The target is a GNAT family acetyltransferase from Kingella.

Target sequence: MQFIPIPLFKQPHLRQYAQQLYQQAFAAEDRFPFWSLRLFSLRAAIRFDAIADKGNQPIGFVYLIRGEGLLFVLYFAVDAQCRSQGYGSRIIVALEQQYPSDTIVLDIRAPDAAAADALQRQKRLDFYLRNGFQIAPYQWVEEAERYAVLYKGNSFNPQSFATLLAKTTFNLVRPTLQAA

Starting minibinder: GLEKEERVLFFLFKKTLKAYREMGKLSPELEKMLNDHEADQDKAVDKAFARMAKKGGKVDAEAMADIKGAVDRMAKLAKKFLAEYRKWKKEQQ

All structures and outcomes here are computed predictions, and none has been confirmed by experiment.

## Mutant 1: proline at 41

This mutant puts proline in place of Gln41, which sits in the binder's second helix and rests against the target's Trp35. It is predicted to be a weaker binder than the starting design, which remains the current lead.

The mutant cannot be placed on the target with confidence. Proline lacks the backbone NH needed for helical hydrogen bonding, so it may distort the helix as well as removing the glutamine contact.

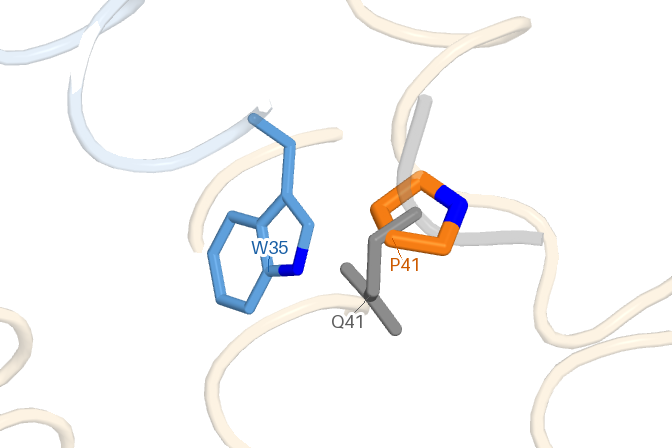
Proline (orange) in place of the binder's Gln41 (gray), with the target's Trp35 in blue. These views use one predicted model apiece and draw its polar contacts as dashes; the discussion ignores those that don't recur across predictions.

## Mutant 2: glutamine at 46

Next is glutamine in place of Asp46, a helix 2 residue that forms salt bridges with the target's Arg15 and Arg38. The predicted call is a large loss of binding.

No reliable bound arrangement emerges. Glutamine can still form hydrogen bonds, but it is longer and neutral, and probably a poor substitute for a carboxylate between two arginines.

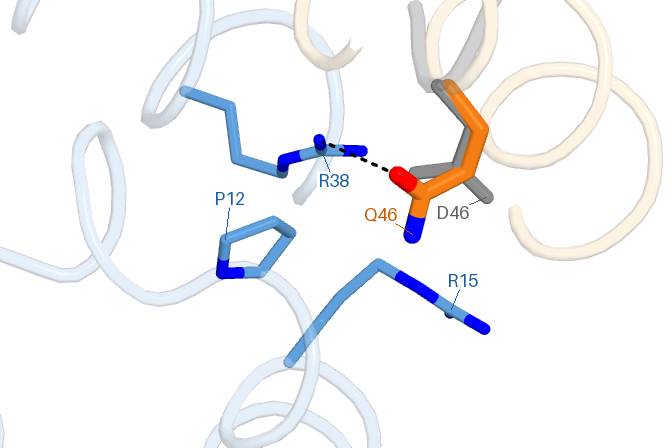
Glutamine in place of Asp46, with the target's Pro12, Arg15 and Arg38.

## Mutant 3: tyrosine at 11

In helix 1, tyrosine goes in place of Phe11, which only grazes the target's Leu172. Modelling suggests essentially unchanged binding, and the replacement is not kept.

Tyrosine makes the same glancing contact. At this edge of the interface, the added hydroxyl seems to have little to gain or disturb.

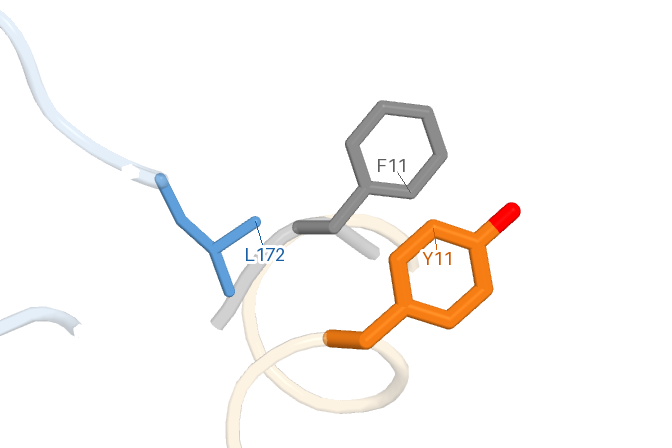
Tyrosine in place of Phe11, with the target's Leu172.

## Mutant 4: arginine at 45

Here the binder has arginine in place of Val45, a helix 2 residue lying against the target's Trp35 and Arg38. Predicted affinity falls far below that of the current lead.

The modelled complex is too uncertain to read contacts from. A long, positive side chain probably fits badly in the space valine fills, and the target's Arg38 may also repel it.

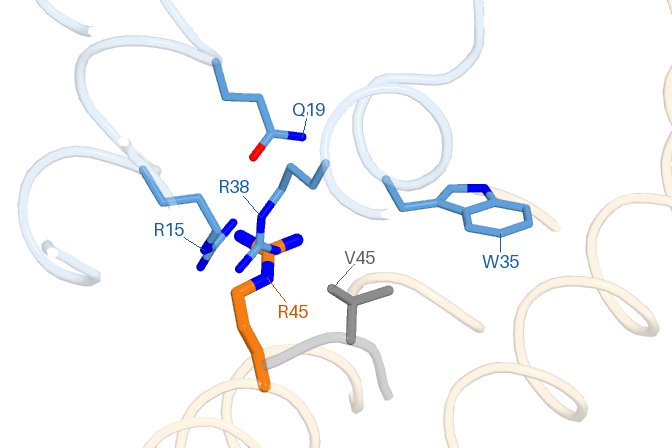
Arginine in place of Val45, overlaid on the earlier design's pose, with the target's Arg15, Gln19, Trp35 and Arg38.

## Mutant 5: alanine at 46

Alanine in place of Asp46 trims the partner of the target's Arg15 and Arg38 to a methyl group. With this replacement, binding is expected to be severely impaired.

There is no dependable placement on the target. Alanine suits a helix and is too small to crowd its neighbors, which points to the missing salt bridges as the cause.

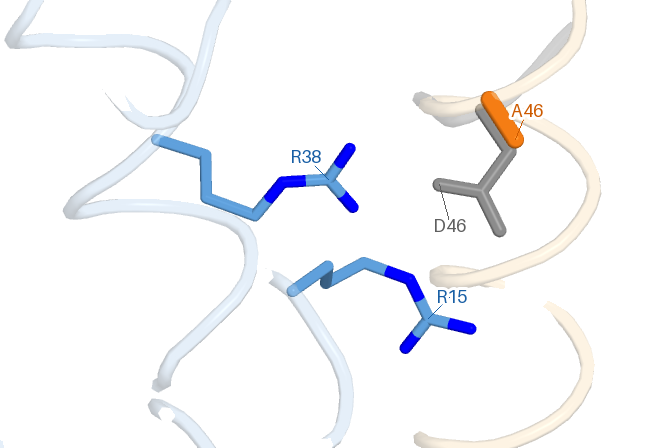
Alanine in place of Asp46, overlaid on the earlier design's pose, with the target's Arg15 and Arg38.

## Mutant 6: phenylalanine at 46

Phenylalanine in place of Asp46 offers the same two target arginines an aromatic ring. In the prediction, this mutant behaves as a badly compromised binder.

Again the binding mode is unresolved. Aromatic rings can stack against arginine, but polar, small and aromatic replacements have all fared poorly here, and the likeliest common cause is the loss of negative charge. Asp46 stays.

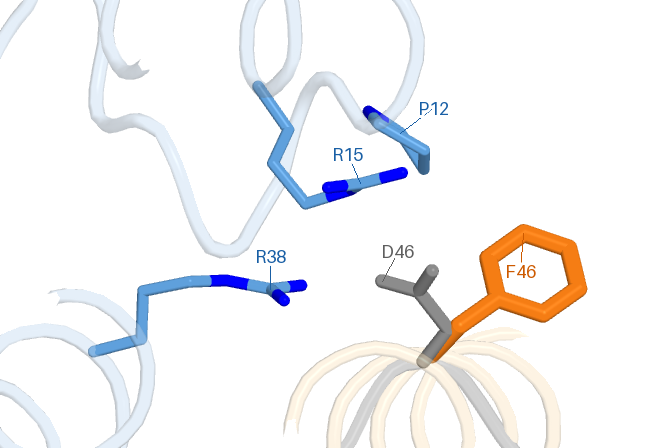
Phenylalanine in place of Asp46, overlaid on the earlier design's pose, with the target's Pro12, Arg15 and Arg38.

## Mutant 7: tryptophan at 11

This one puts tryptophan in place of Phe11, the helix 1 residue that brushes the target's Leu172. The computed call is no real effect on binding, so phenylalanine remains.

The larger ring does settle against Leu172, but the binder's neighboring Phe10 loses touch with the target's Val173. The two changes may cancel, or both may matter little.

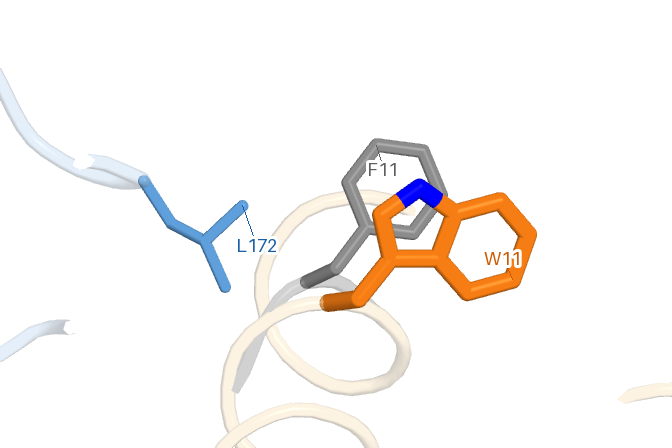
Tryptophan in place of Phe11, with the target's Leu172.

## Mutant 8: threonine at 67

In helix 3, threonine goes in place of Ile67, which lightly contacts the target's Leu39 and Leu42. The calculation suggests poorer binding.

Threonine makes no consistent target contact, and the binder shifts. Its Arg21 leaves the target's Glu29, and its Asp42 loses a hydrogen bond to the target's Gln19. Isoleucine may help seat the helices in a way that a smaller, more polar residue cannot.

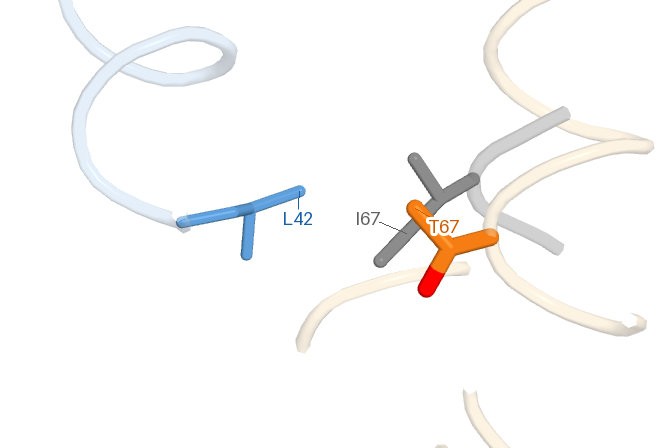
Threonine in place of Ile67, with the old binder overlaid on the new pose and the target's Leu42 drawn.

## Mutant 9: leucine at 13

Now leucine goes in place of Phe13, a helix 1 residue that leans on the target's Phe32 and Pro33. Predicted affinity rises sharply, and this mutant becomes the current lead.

Leu13 keeps the contact with the target's Pro33 and, in this model, exchanges Phe32 for Ser36 and Phe40. A branched aliphatic side chain probably fits this largely hydrophobic patch better than a broad, rigid ring. Shape can matter more than size.

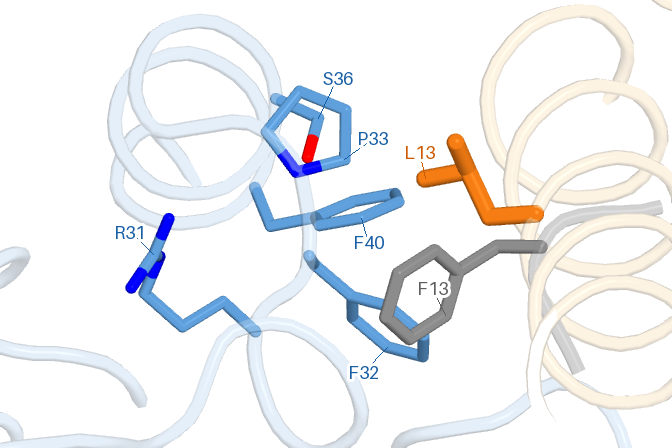
Leucine in place of Phe13, with the target's Arg31, Phe32, Pro33, Ser36 and Phe40.

## Mutant 10: glutamate at 41

With Leu13 carried forward, glutamate goes in place of Gln41, beside the target's Trp35. The expected result is impaired binding.

Glu41 still lies against Trp35, but other contacts rearrange. The binder's Asp42 trades its hydrogen bond to Gln19 for a salt bridge with Arg15. Its Arg7 and His37 gain the target's Thr169 and Trp35, respectively, while its Glu6 and Leu9 lose Phe170 and Leu39. Since glutamate and glutamine are so alike in shape, the extra charge next to the binder's Asp42 is a plausible cause.

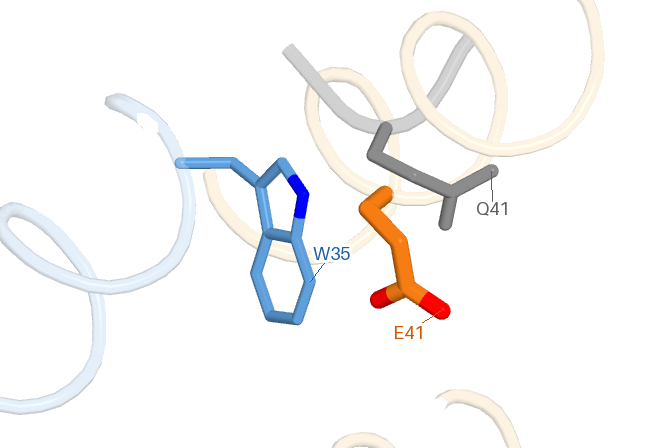
Glutamate in place of Gln41, with the target's Trp35.

## Mutant 11: methionine at 21

This mutant has methionine in place of Arg21, a helix 1 residue with no persistent target contact in the current lead. The prediction is greatly reduced binding.

Met21 actually gains a contact with the target's Glu29, so the contacts do not explain the drop. One possibility is that a positive charge helps near the target's acidic Glu29 and Asp30 even without a fixed pairing.

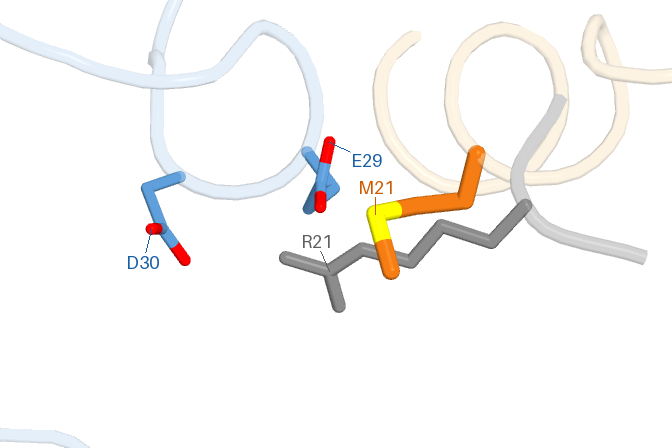
Methionine in place of Arg21, with the target's Glu29 and Asp30.

## Mutant 12: alanine at 45

In helix 2, alanine goes in place of Val45, which sits against the target's Arg38 in the current lead. Modelling points to weaker binding.

Alanine hardly reaches Arg38 and probably leaves the spot underfilled. Together with the arginine replacement, this suggests that the position needs a compact nonpolar side chain with more bulk than a methyl group.

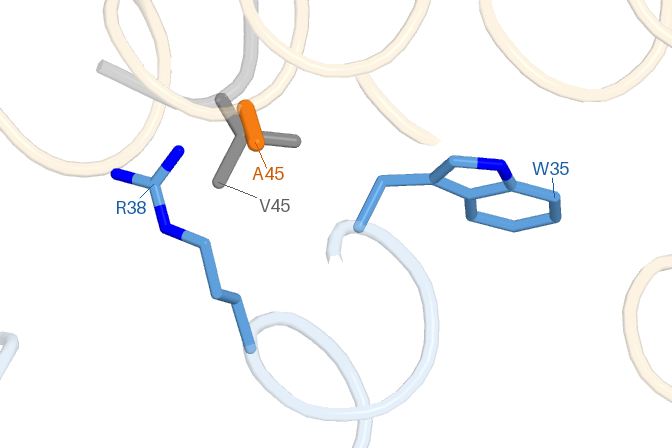
Alanine in place of Val45, with the target's Trp35 and Arg38.

## Mutant 13: glutamate at 74

Here glutamate goes in place of Met74, a helix 3 residue touching the target's Trp35. The mutant is predicted to be an improved binder and becomes the current lead, carrying both Leu13 and Glu74.

Glu74 maintains the Trp35 contact, while the binder's Leu9 loses the target's Leu39. No new salt bridge appears, and the contacts offer no clear reason for the gain. Glutamate may suit a partly exposed site, laying its methylenes against the ring and leaving its charge in water.

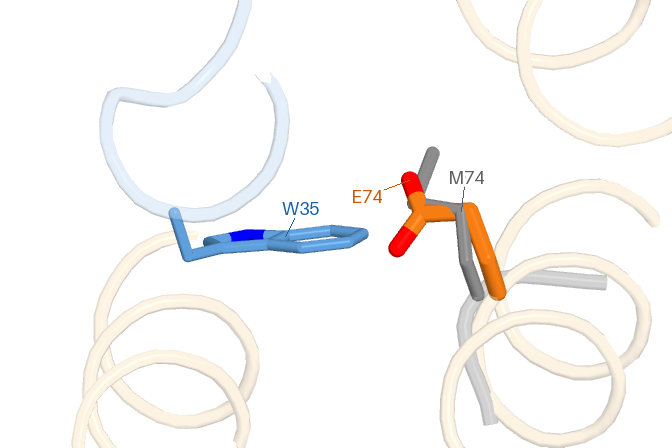
Glutamate in place of Met74, with the target's Trp35.

## Mutant 14: leucine at 6

Near the start of helix 1, leucine goes in place of Glu6, which contacts the target's Phe40, Arg43 and Phe170. Computed affinity increases, and Leu6 joins Leu13 and Glu74 in the current lead.

Leucine keeps those partners and adds the target's Leu39. Nearby, the binder's Leu2 reaches Leu42, its Leu9 regains Leu39, and its Glu3 leaves Phe170 for a salt bridge with Arg43, although its Phe11 loses Leu172. A hydrocarbon side chain likely suits the two target phenylalanines better than a carboxylate, which is costly to remove from water.

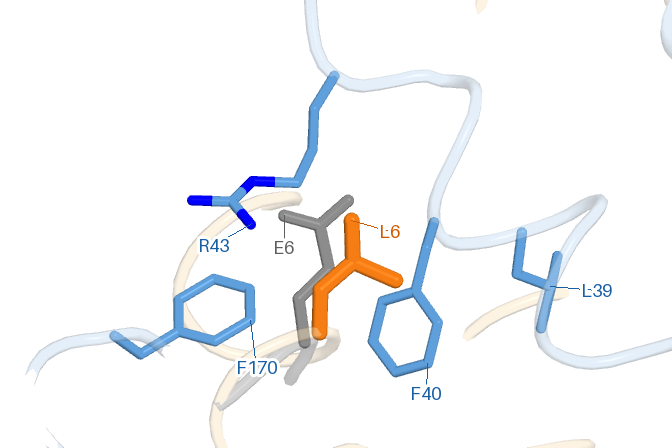
Leucine in place of Glu6, with the target's Leu39, Phe40, Arg43 and Phe170.

## Mutant 15: phenylalanine at 20

Phenylalanine in place of Tyr20 removes the hydroxyl from a helix 1 ring resting on the target's Ala28 and Glu29. With this replacement, binding is expected to stay about the same, and the current lead keeps tyrosine.

Phenylalanine touches the same two residues, so the ring appears sufficient for this contact.

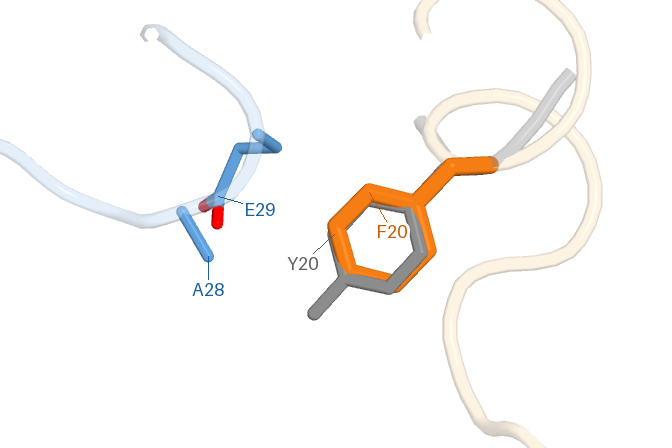
Phenylalanine in place of Tyr20, with the target's Ala28 and Glu29.

## Mutant 16: isoleucine at 41

Back in helix 2, isoleucine goes in place of Gln41, against the target's Trp35. The predicted call is a steep reduction in binding.

Ile41 still meets Trp35, but the binder's Asp42 loses both its own Trp35 contact and its hydrogen bond to Gln19. Farther off, the binder's Lys18 loses Glu143 and its Phe11 regains Leu172. Branching close to the backbone may disturb the local fit. Proline, glutamate and isoleucine all fall short, perhaps because neutral, helix-friendly glutamine best keeps the adjacent Asp42 in position.

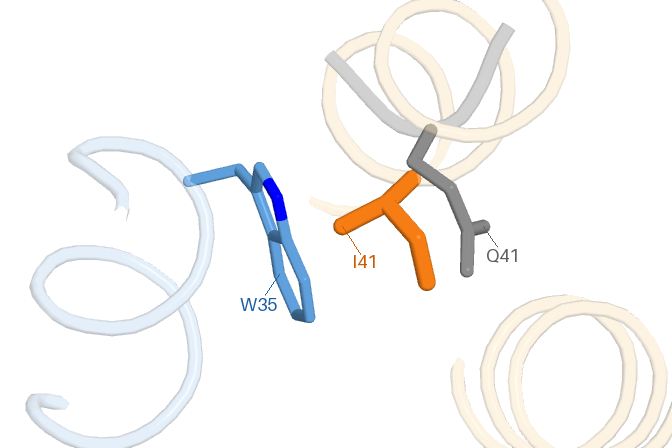
Isoleucine in place of Gln41, with the old binder overlaid on the new pose and the target's Trp35 drawn.

## Mutant 17: valine at 18

This mutant has valine in place of Lys18, a helix 1 residue lying against the target's Glu143. The calculation suggests roughly unchanged binding, so lysine stays.

Valine only skims Glu143, and the binder's Lys14 loses contact with the target's Val173. These peripheral contacts seem to contribute little.

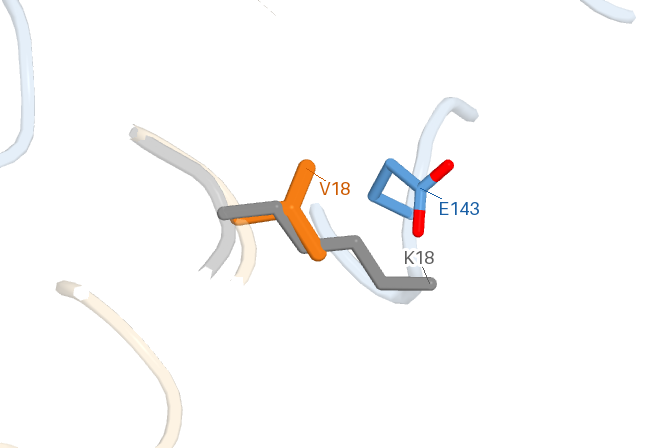
Valine in place of Lys18, with the target's Glu143.

The best design overall is mutant 14, with leucine in place of Glu6, leucine in place of Phe13 and glutamate in place of Met74. It is predicted to bind far better than the starting design, and its interface is modelled with confidence.

Final sequence: GLEKELRVLFFLLKKTLKAYREMGKLSPELEKMLNDHEADQDKAVDKAFARMAKKGGKVDAEAMADIKGAVDREAKLAKKFLAEYRKWKKEQQ

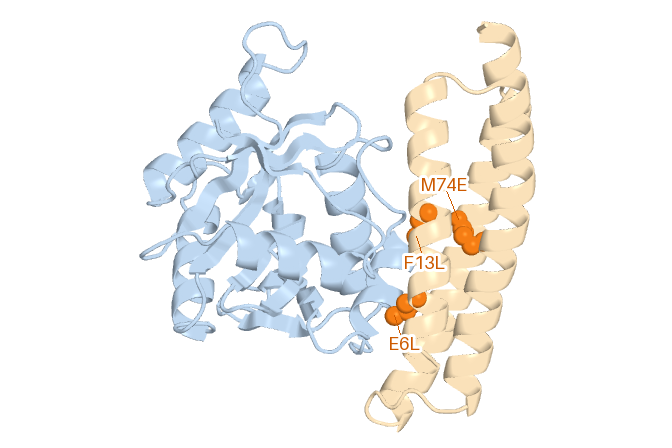
The whole final complex, with the target pale blue, the binder pale orange, and the binder's Leu6, Leu13 and Glu74 side chains as orange spheres.

For this target, the predictions favor a hydrophobic face on helix 1, set against the target's Phe32, Pro33, Leu39, Phe40 and Phe170. Leucine is preferred over phenylalanine at binder position 13 and over glutamate at 6. The binder's Leu9 and Phe10 complete that face in the model, though neither is varied here.

On helix 2, they favor aspartate at 46 to pair with the target's Arg15 and Arg38, a compact valine at 45, and glutamine at 41 beside the target's Trp35. On helix 3, isoleucine does better than threonine at 67, and glutamate better than methionine at 74. The binder's Arg21 is also worth keeping, and in the final model it hydrogen bonds to the backbone of the target's Glu29.

The replacements to avoid, by these predictions, are those that remove the charge at 46 or 21, put arginine or alanine at 45, or put proline, glutamate or isoleucine at 41. Binder positions 11, 18 and 20 tolerate the replacements tried, with no clear gain in expected binding.